Engineer: The site mixes greasy side chains with polar groups and exposed backbone, so a binder has to cover the first without stranding the rest. The target is an acyl-CoA dehydrogenase family protein from Gammaproteobacteria, possibly just one domain, and the binder is a nanobody, numbered sequentially along its chain.

Target: MNKLSKMEFASQDKAVDLDALCQEIRERACAGEFDNQAYVSQDIIEKLKKIGVYRALVPKRFGGEEWSPRQFCGLIETLSKADGSVGWVASFGMSPAYLGSLPEETLKELYQNGPDVVFAGGIFPPQP

Starting nanobody: EVQLVESGGGLVQAGGSLRLSCVASGISIRNNLLAWYRQPPGNERDWVATIFLDGTLYADSVKGRFTVSRDNAKNTLYLQMNSLEPEDTATYYCWDFNNFIWGQGTLVTVSS

Backbone model:
Amino acid sequence: MNKLSKMEFASQDKAVDLDALCQEIRERACAGEFDNQAYVSQDIIEKLKKIGVYRALVPKRFGGEEWSPRQFCGLIETLSKADGSVGWVASFGMSPAYLGSLPEETLKELYQNGPDVVFAGGIFPPQP
Amino acid sequence: EVQLVESGGGLVQAGGSLRLSCVASGISIRNNLLAWYRQPPGNERDWVATIFLDGTLYADSVKGRFTVSRDNAKNTLYLQMNSLEPEDTATYYCWDFNNFIWGQGTLVTVSS
């Protein structure tokens, strides 16, 4: 059993099929979308949010899934194979792992509107 | 050729306001994870504020007085500083988490 296909994104409006998202990302990458812009389009970011990228590492007390970093790296690896720029943006879902040293009051503020907090959408454009 | 350049620092009386700018050149900071830090004279660099795609966070010492914002079209990060206190005296730096670069700093001096 593929561990990524077993990972259920439990808290969602609708589950987004990871394989379908990766196929869409590959098609958009082949069309050149990420070659000349310094950011990932908002609709892809919303789809990353819906598959649970941003809640994966968030503590359960804030509505997250509390994945291990190893599980999360597997998800990022899968997305990065579809497109490196999208994988980069998704990797900022790792932010909860290093934010754990913030005061509890600051974490409550960060997650006051739910666990799906997107930290960045910027990417490095290709060098000429 | 790649750099962040802060500006807008200076001498201001307590209770006053300043707006700092951090302009990126040679790179895009559009939608990046960005922060302001400050280094008071003789002290370590302290976190001030962070702006990310879905929101902002502030250190307790500046909450309610400082506002971080950005203008993606101008490739610029801002820090609006109101109700300044002598304890806000520091060199202010912008930081770009995506590109792993610091600006050169801009000095803010708040006199009583």

Analyst: All structures and effects here come from computation, not from experiment. Each variant is compared with the template, the best design so far.

Engineer: What does L53I do in the binder's CDR2?

Analyst: The predicted effect is negative. L53 rests against target V118 and A120, and its backbone hydrogen-bonds to that of F119. With isoleucine there is no reliable pose, perhaps because branching next to the backbone crowds that pairing.

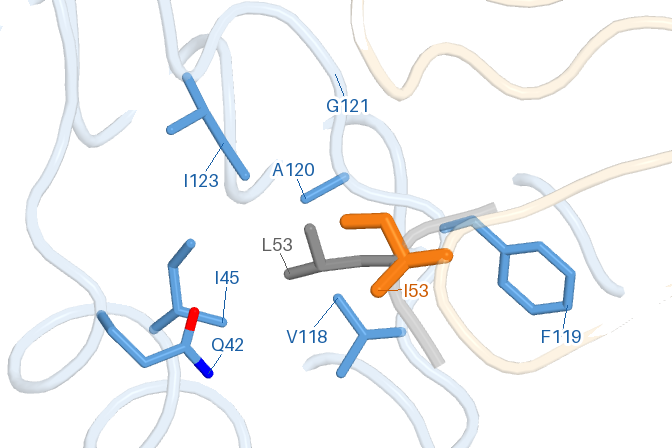
L53I near target V118, F119 and A120, with the old side chain gray, the new one orange and target residues blue. Each close-up shows one of several predicted models, with close polar atoms joined by dashes; some don't hold up in repeat predictions, and the text doesn't count them.

Engineer: And L57P, also in CDR2?

Analyst: It scores below the template. Leucine lies along the target helix bearing T106, E109 and L110, whereas the proline variant cannot be placed with confidence. Proline has less reach and constrains the backbone, and either could matter.

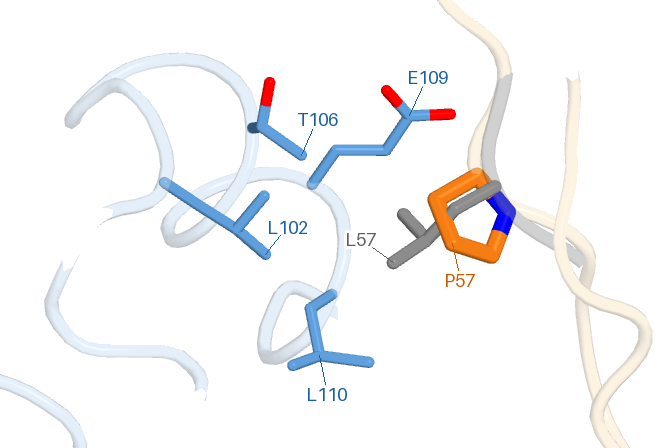
L57P, laid onto the earlier pose, beside target T106, E109 and L110.

Engineer: How about L33M, L53I and N99R together?

Analyst: That is a poorer predicted binder. In the template, CDR1's L33 meets target F92 and CDR3's N99 meets F124, but the variant's docking is uncertain. L53I is unfavorable alone, so we learn little about the other mutations.

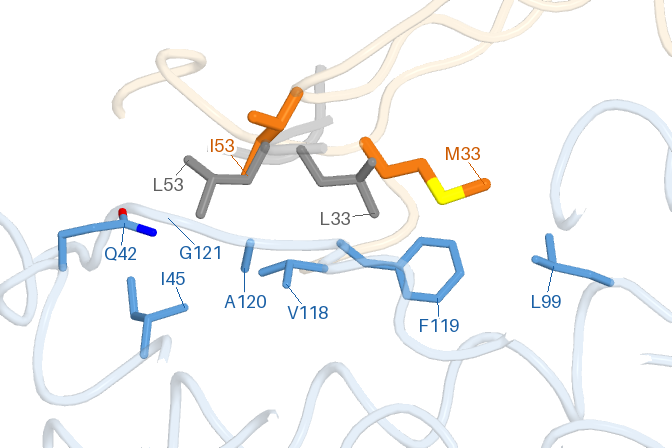
L53I and L33M among target L99, V118, F119 and A120.

Engineer: What about F52G, L53G and L57V?

Analyst: The calculation disfavors them. F52 in CDR2 covers target L110, V117 and F119. Glycine removes that side chain and its neighbor's, while valine shortens position 57. No dependable pose emerges, plausibly because so much nonpolar surface disappears.

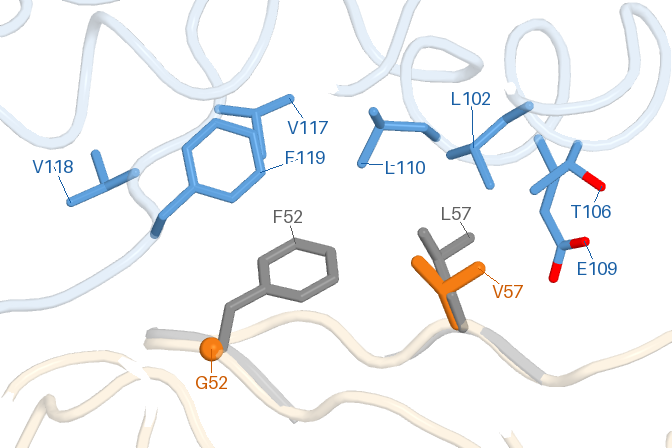
L57V and F52G, laid onto the earlier pose, near target L110, V117 and F119.

Engineer: What happens with N31L in CDR1?

Analyst: It scores below the template. N31 sits against target G121, hydrogen-bonded backbone to backbone. Leucine could in principle keep that bond, yet the pose becomes unreliable. A greasy side chain may suit this exposed backbone poorly.

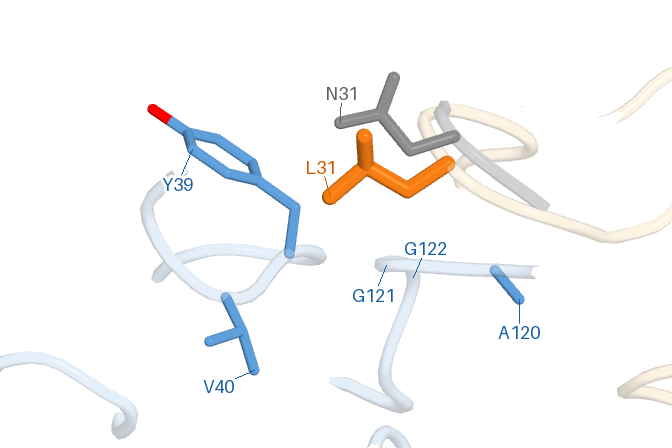
N31L, laid onto the earlier pose, near target A120, G121 and G122.

Engineer: And S28T with L33F and D54G?

Analyst: The predicted effect is negative, and the complex is poorly defined. CDR1's S28 only grazes target A38, but CDR2's D54 forms a salt bridge with K49 and hydrogen-bonds to the V118 backbone. Glycine cannot make that bridge, though the bulkier residue 33 could also be responsible.

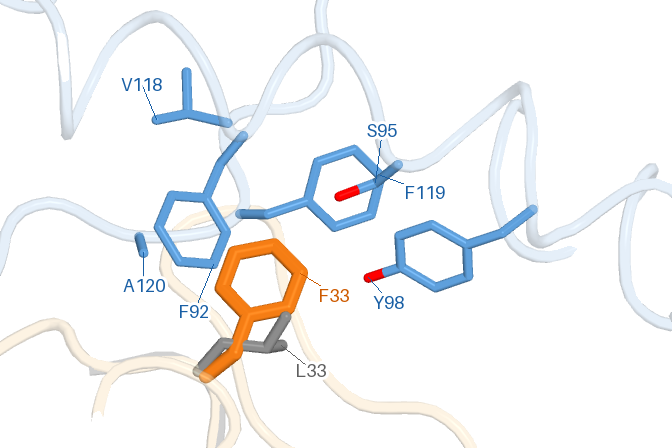
L33F, laid onto the earlier pose, near target F92, S95 and F119.

Engineer: Suppose S28T and D54G come with N32L instead?

Analyst: This too is disfavored, with no trustworthy pose. N32, in CDR1, just brushes target A120 and G122. Losing the aspartate is a plausible cause in both variants, but neither isolates it.

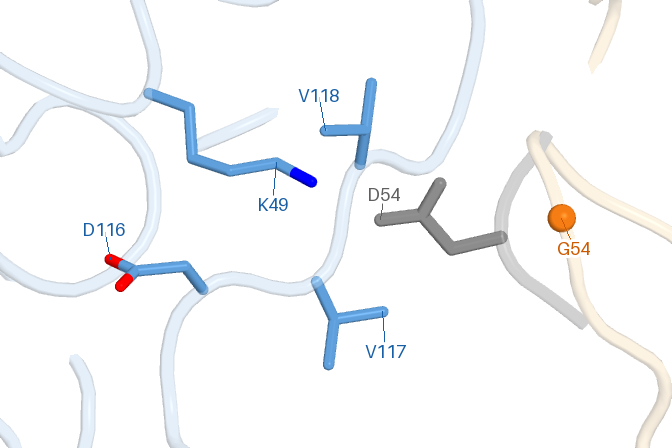
D54G, laid onto the earlier pose, near target K49 and V118.

Engineer: What of L33N, L53G and L57I?

Analyst: They give a poorer predicted binder. The leucines facing target F92, V118 and L110 become polar, bare and differently branched, respectively. The variant finds no convincing placement, and the cost cannot be apportioned.

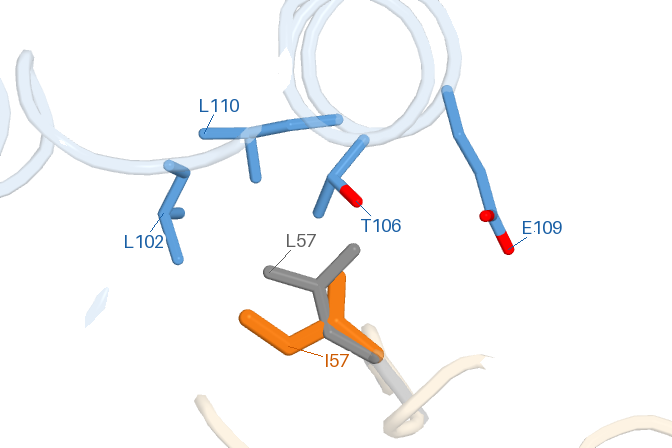
L57I, laid onto the earlier pose, beside target T106, E109 and L110.

Engineer: And N99A alone?

Analyst: It scores below the template. Alanine removes the amide of a residue that leans on target F124, and the pose turns uncertain. The contacts do not reveal whether size or polarity matters.

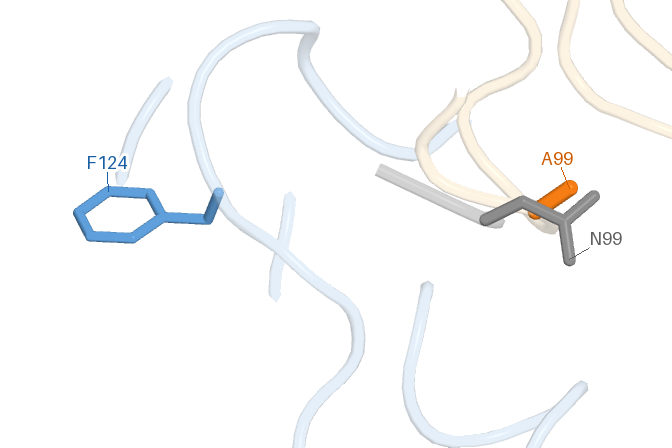
N99A beside target F124.

Engineer: What does N98Y do in CDR3?

Analyst: The predicted effect is strongly positive. Asparagine touches target F92 and hydrogen-bonds to the G122 backbone. Tyrosine keeps F92, adds the target's own Y98 and hydrogen-bonds to S95 instead. A ring with a hydroxyl seems well matched to aromatics flanking a serine.

Elsewhere, binder L33 gains target L99 and framework W47 gains P103 and T106, while binder D54 loses a hydrogen bond to the V118 backbone. This variant becomes the template.

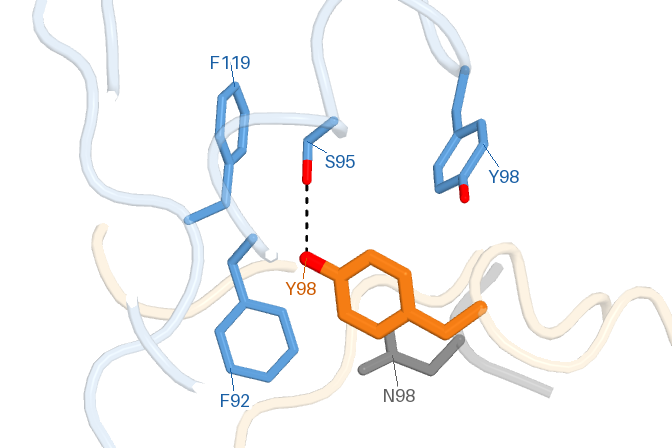
N98Y with target F92, S95 and Y98, the old binder laid onto the new pose.

Engineer: How do N31D, F52L and F97Y fare on it?

Analyst: They score above it, and all are carried forward. Binder residue 31 trades faint contact with target F119, A120 and G122 for contact with W88. L52 retains target L110 and F119 but gives up V117. In CDR3, Y97 lies against target Y98 and L99, as phenylalanine does. These contacts single out no cause for the gain.

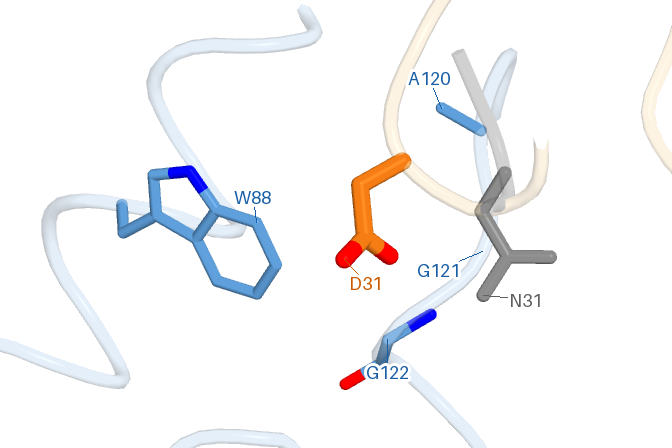
N31D near target W88, A120 and G122.

Engineer: What about L52I, L53Y and Y98Q?

Analyst: The calculation disfavors that combination. Binder Y53 spreads beyond target A120 to V118, F119, I123 and F124. However, I52 loses target L110, and Q98 keeps target Y98 while losing F92, M94 and the S95 hydrogen bond. Those losses may outweigh the wider coverage, though tyrosine at 53 could carry its own cost.

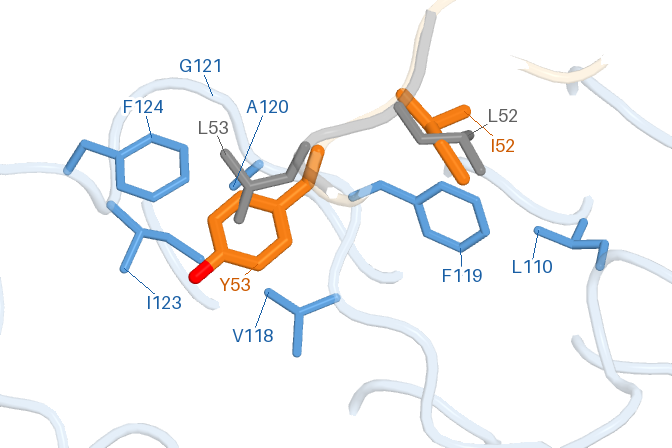
L53Y and L52I near target L110, F119, I123 and F124.

Engineer: And D31N, restoring the asparagine?

Analyst: It is a better predicted binder and becomes the template. Aspartate touches target W88, whereas asparagine settles against A120 and hydrogen-bonds to the I123 backbone, although binder L52 loses target F119. A neutral amide can donate a hydrogen bond where a carboxylate cannot, which may explain the preference. It also suggests that the earlier gain comes from F52L, F97Y or both.

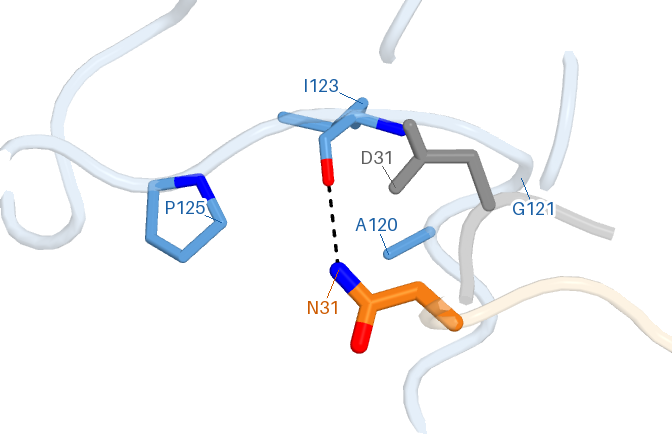
D31N near target A120 and I123, the old binder laid onto the new pose.

Engineer: What follows from Y97E?

Analyst: It scores far below the template. The ring covering target Y98 and L99 gives way to a charge, and no credible pose remains. Phenylalanine and tyrosine both make those contacts, so this patch probably wants a broad nonpolar face.

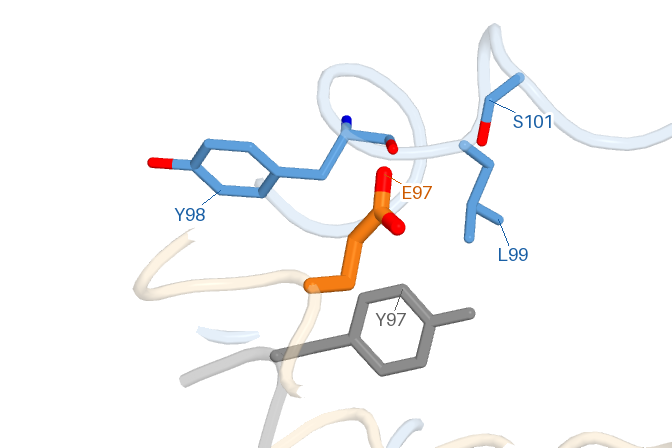
Y97E beside target Y98 and L99.

Engineer: How about R30K in CDR1?

Analyst: The predicted effect is negative. Arginine skims target G121, G122, F124 and P125, while lysine settles on F124, and binder L52 regains target F119. The charge is unchanged, and the contacts offer no clear explanation.

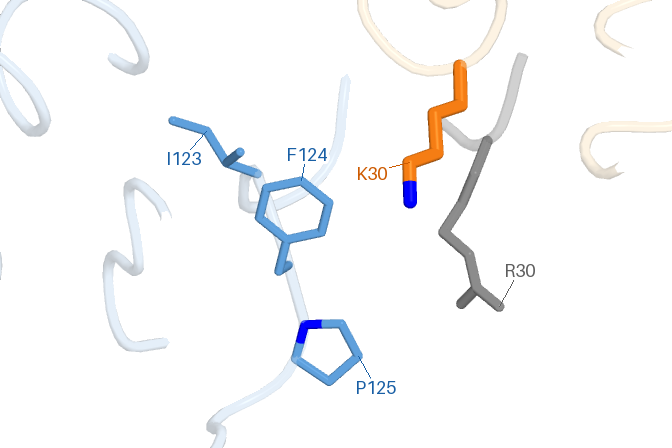
R30K near target I123, F124 and P125.

Engineer: And N32L by itself?

Analyst: It is disfavored. Asparagine grazes target G121, but leucine makes no lasting contact. Target F119 gains binder L52 and L53 and loses L33. Possibly the asparagine helps shape CDR1 more than it grips the target.

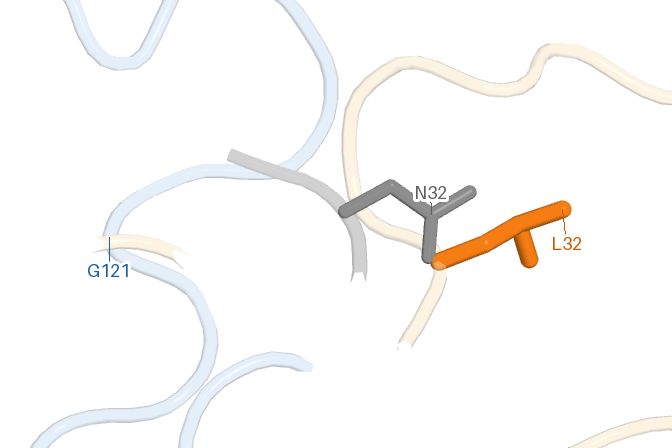
N32L near target G121.

Engineer: What about N31H, L52M and L57H?

Analyst: That is a much poorer predicted binder, with no pose to rely on. It replaces the amide at the target's I123 backbone and both leucines touching L110. A polar ring at 57 may fit that helix badly, but no mutation is isolated.

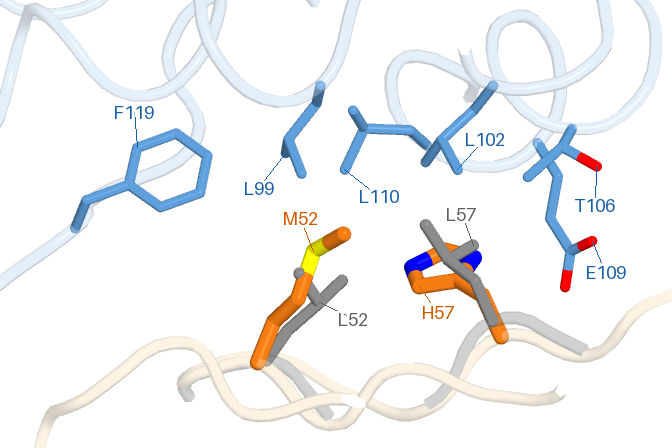
L57H and L52M, laid onto the earlier pose, near target T106, E109 and L110.

Engineer: Which design comes out best overall?

Analyst: The one carrying F52L, F97Y and N98Y, with asparagine back at 31. It scores far above the start, and its interface is predicted with confidence.

Final nanobody: EVQLVESGGGLVQAGGSLRLSCVASGISIRNNLLAWYRQPPGNERDWVATILLDGTLYADSVKGRFTVSRDNAKNTLYLQMNSLEPEDTATYYCWDYYNFIWGQGTLVTVSS

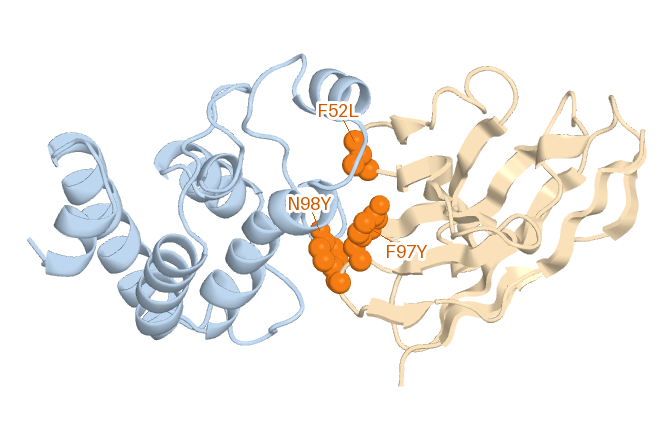
The final complex, with the target pale blue, the binder pale orange and side chains that differ from the start as orange spheres.

Engineer: So what does this target want from a binder?

Analyst: The predictions favor aromatic cover from CDR3: tyrosine at 98 against target F92 and Y98, hydrogen-bonded to S95, and a ring at 97 against target Y98 and L99. Binder F100 also meets target Y98.

Around that core they favor nonpolar support, with binder L33 on target L99 and F119, L52 on L110, L53 on A120, and L57 along T106, E109 and L110. The framework contributes W47 against target L102, P103 and T106, and K63 in a salt bridge with E109. Near the target's loop backbone, they prefer asparagine at 31 and 32 and arginine at 30.

They disfavor glutamate at binder position 97, leucine at 31 or 32, aspartate at 31, isoleucine at 53, proline at 57 and, in the starting design, alanine at 99. Stripping CDR2 side chains also looks unfavorable, though that evidence comes only from combined mutations.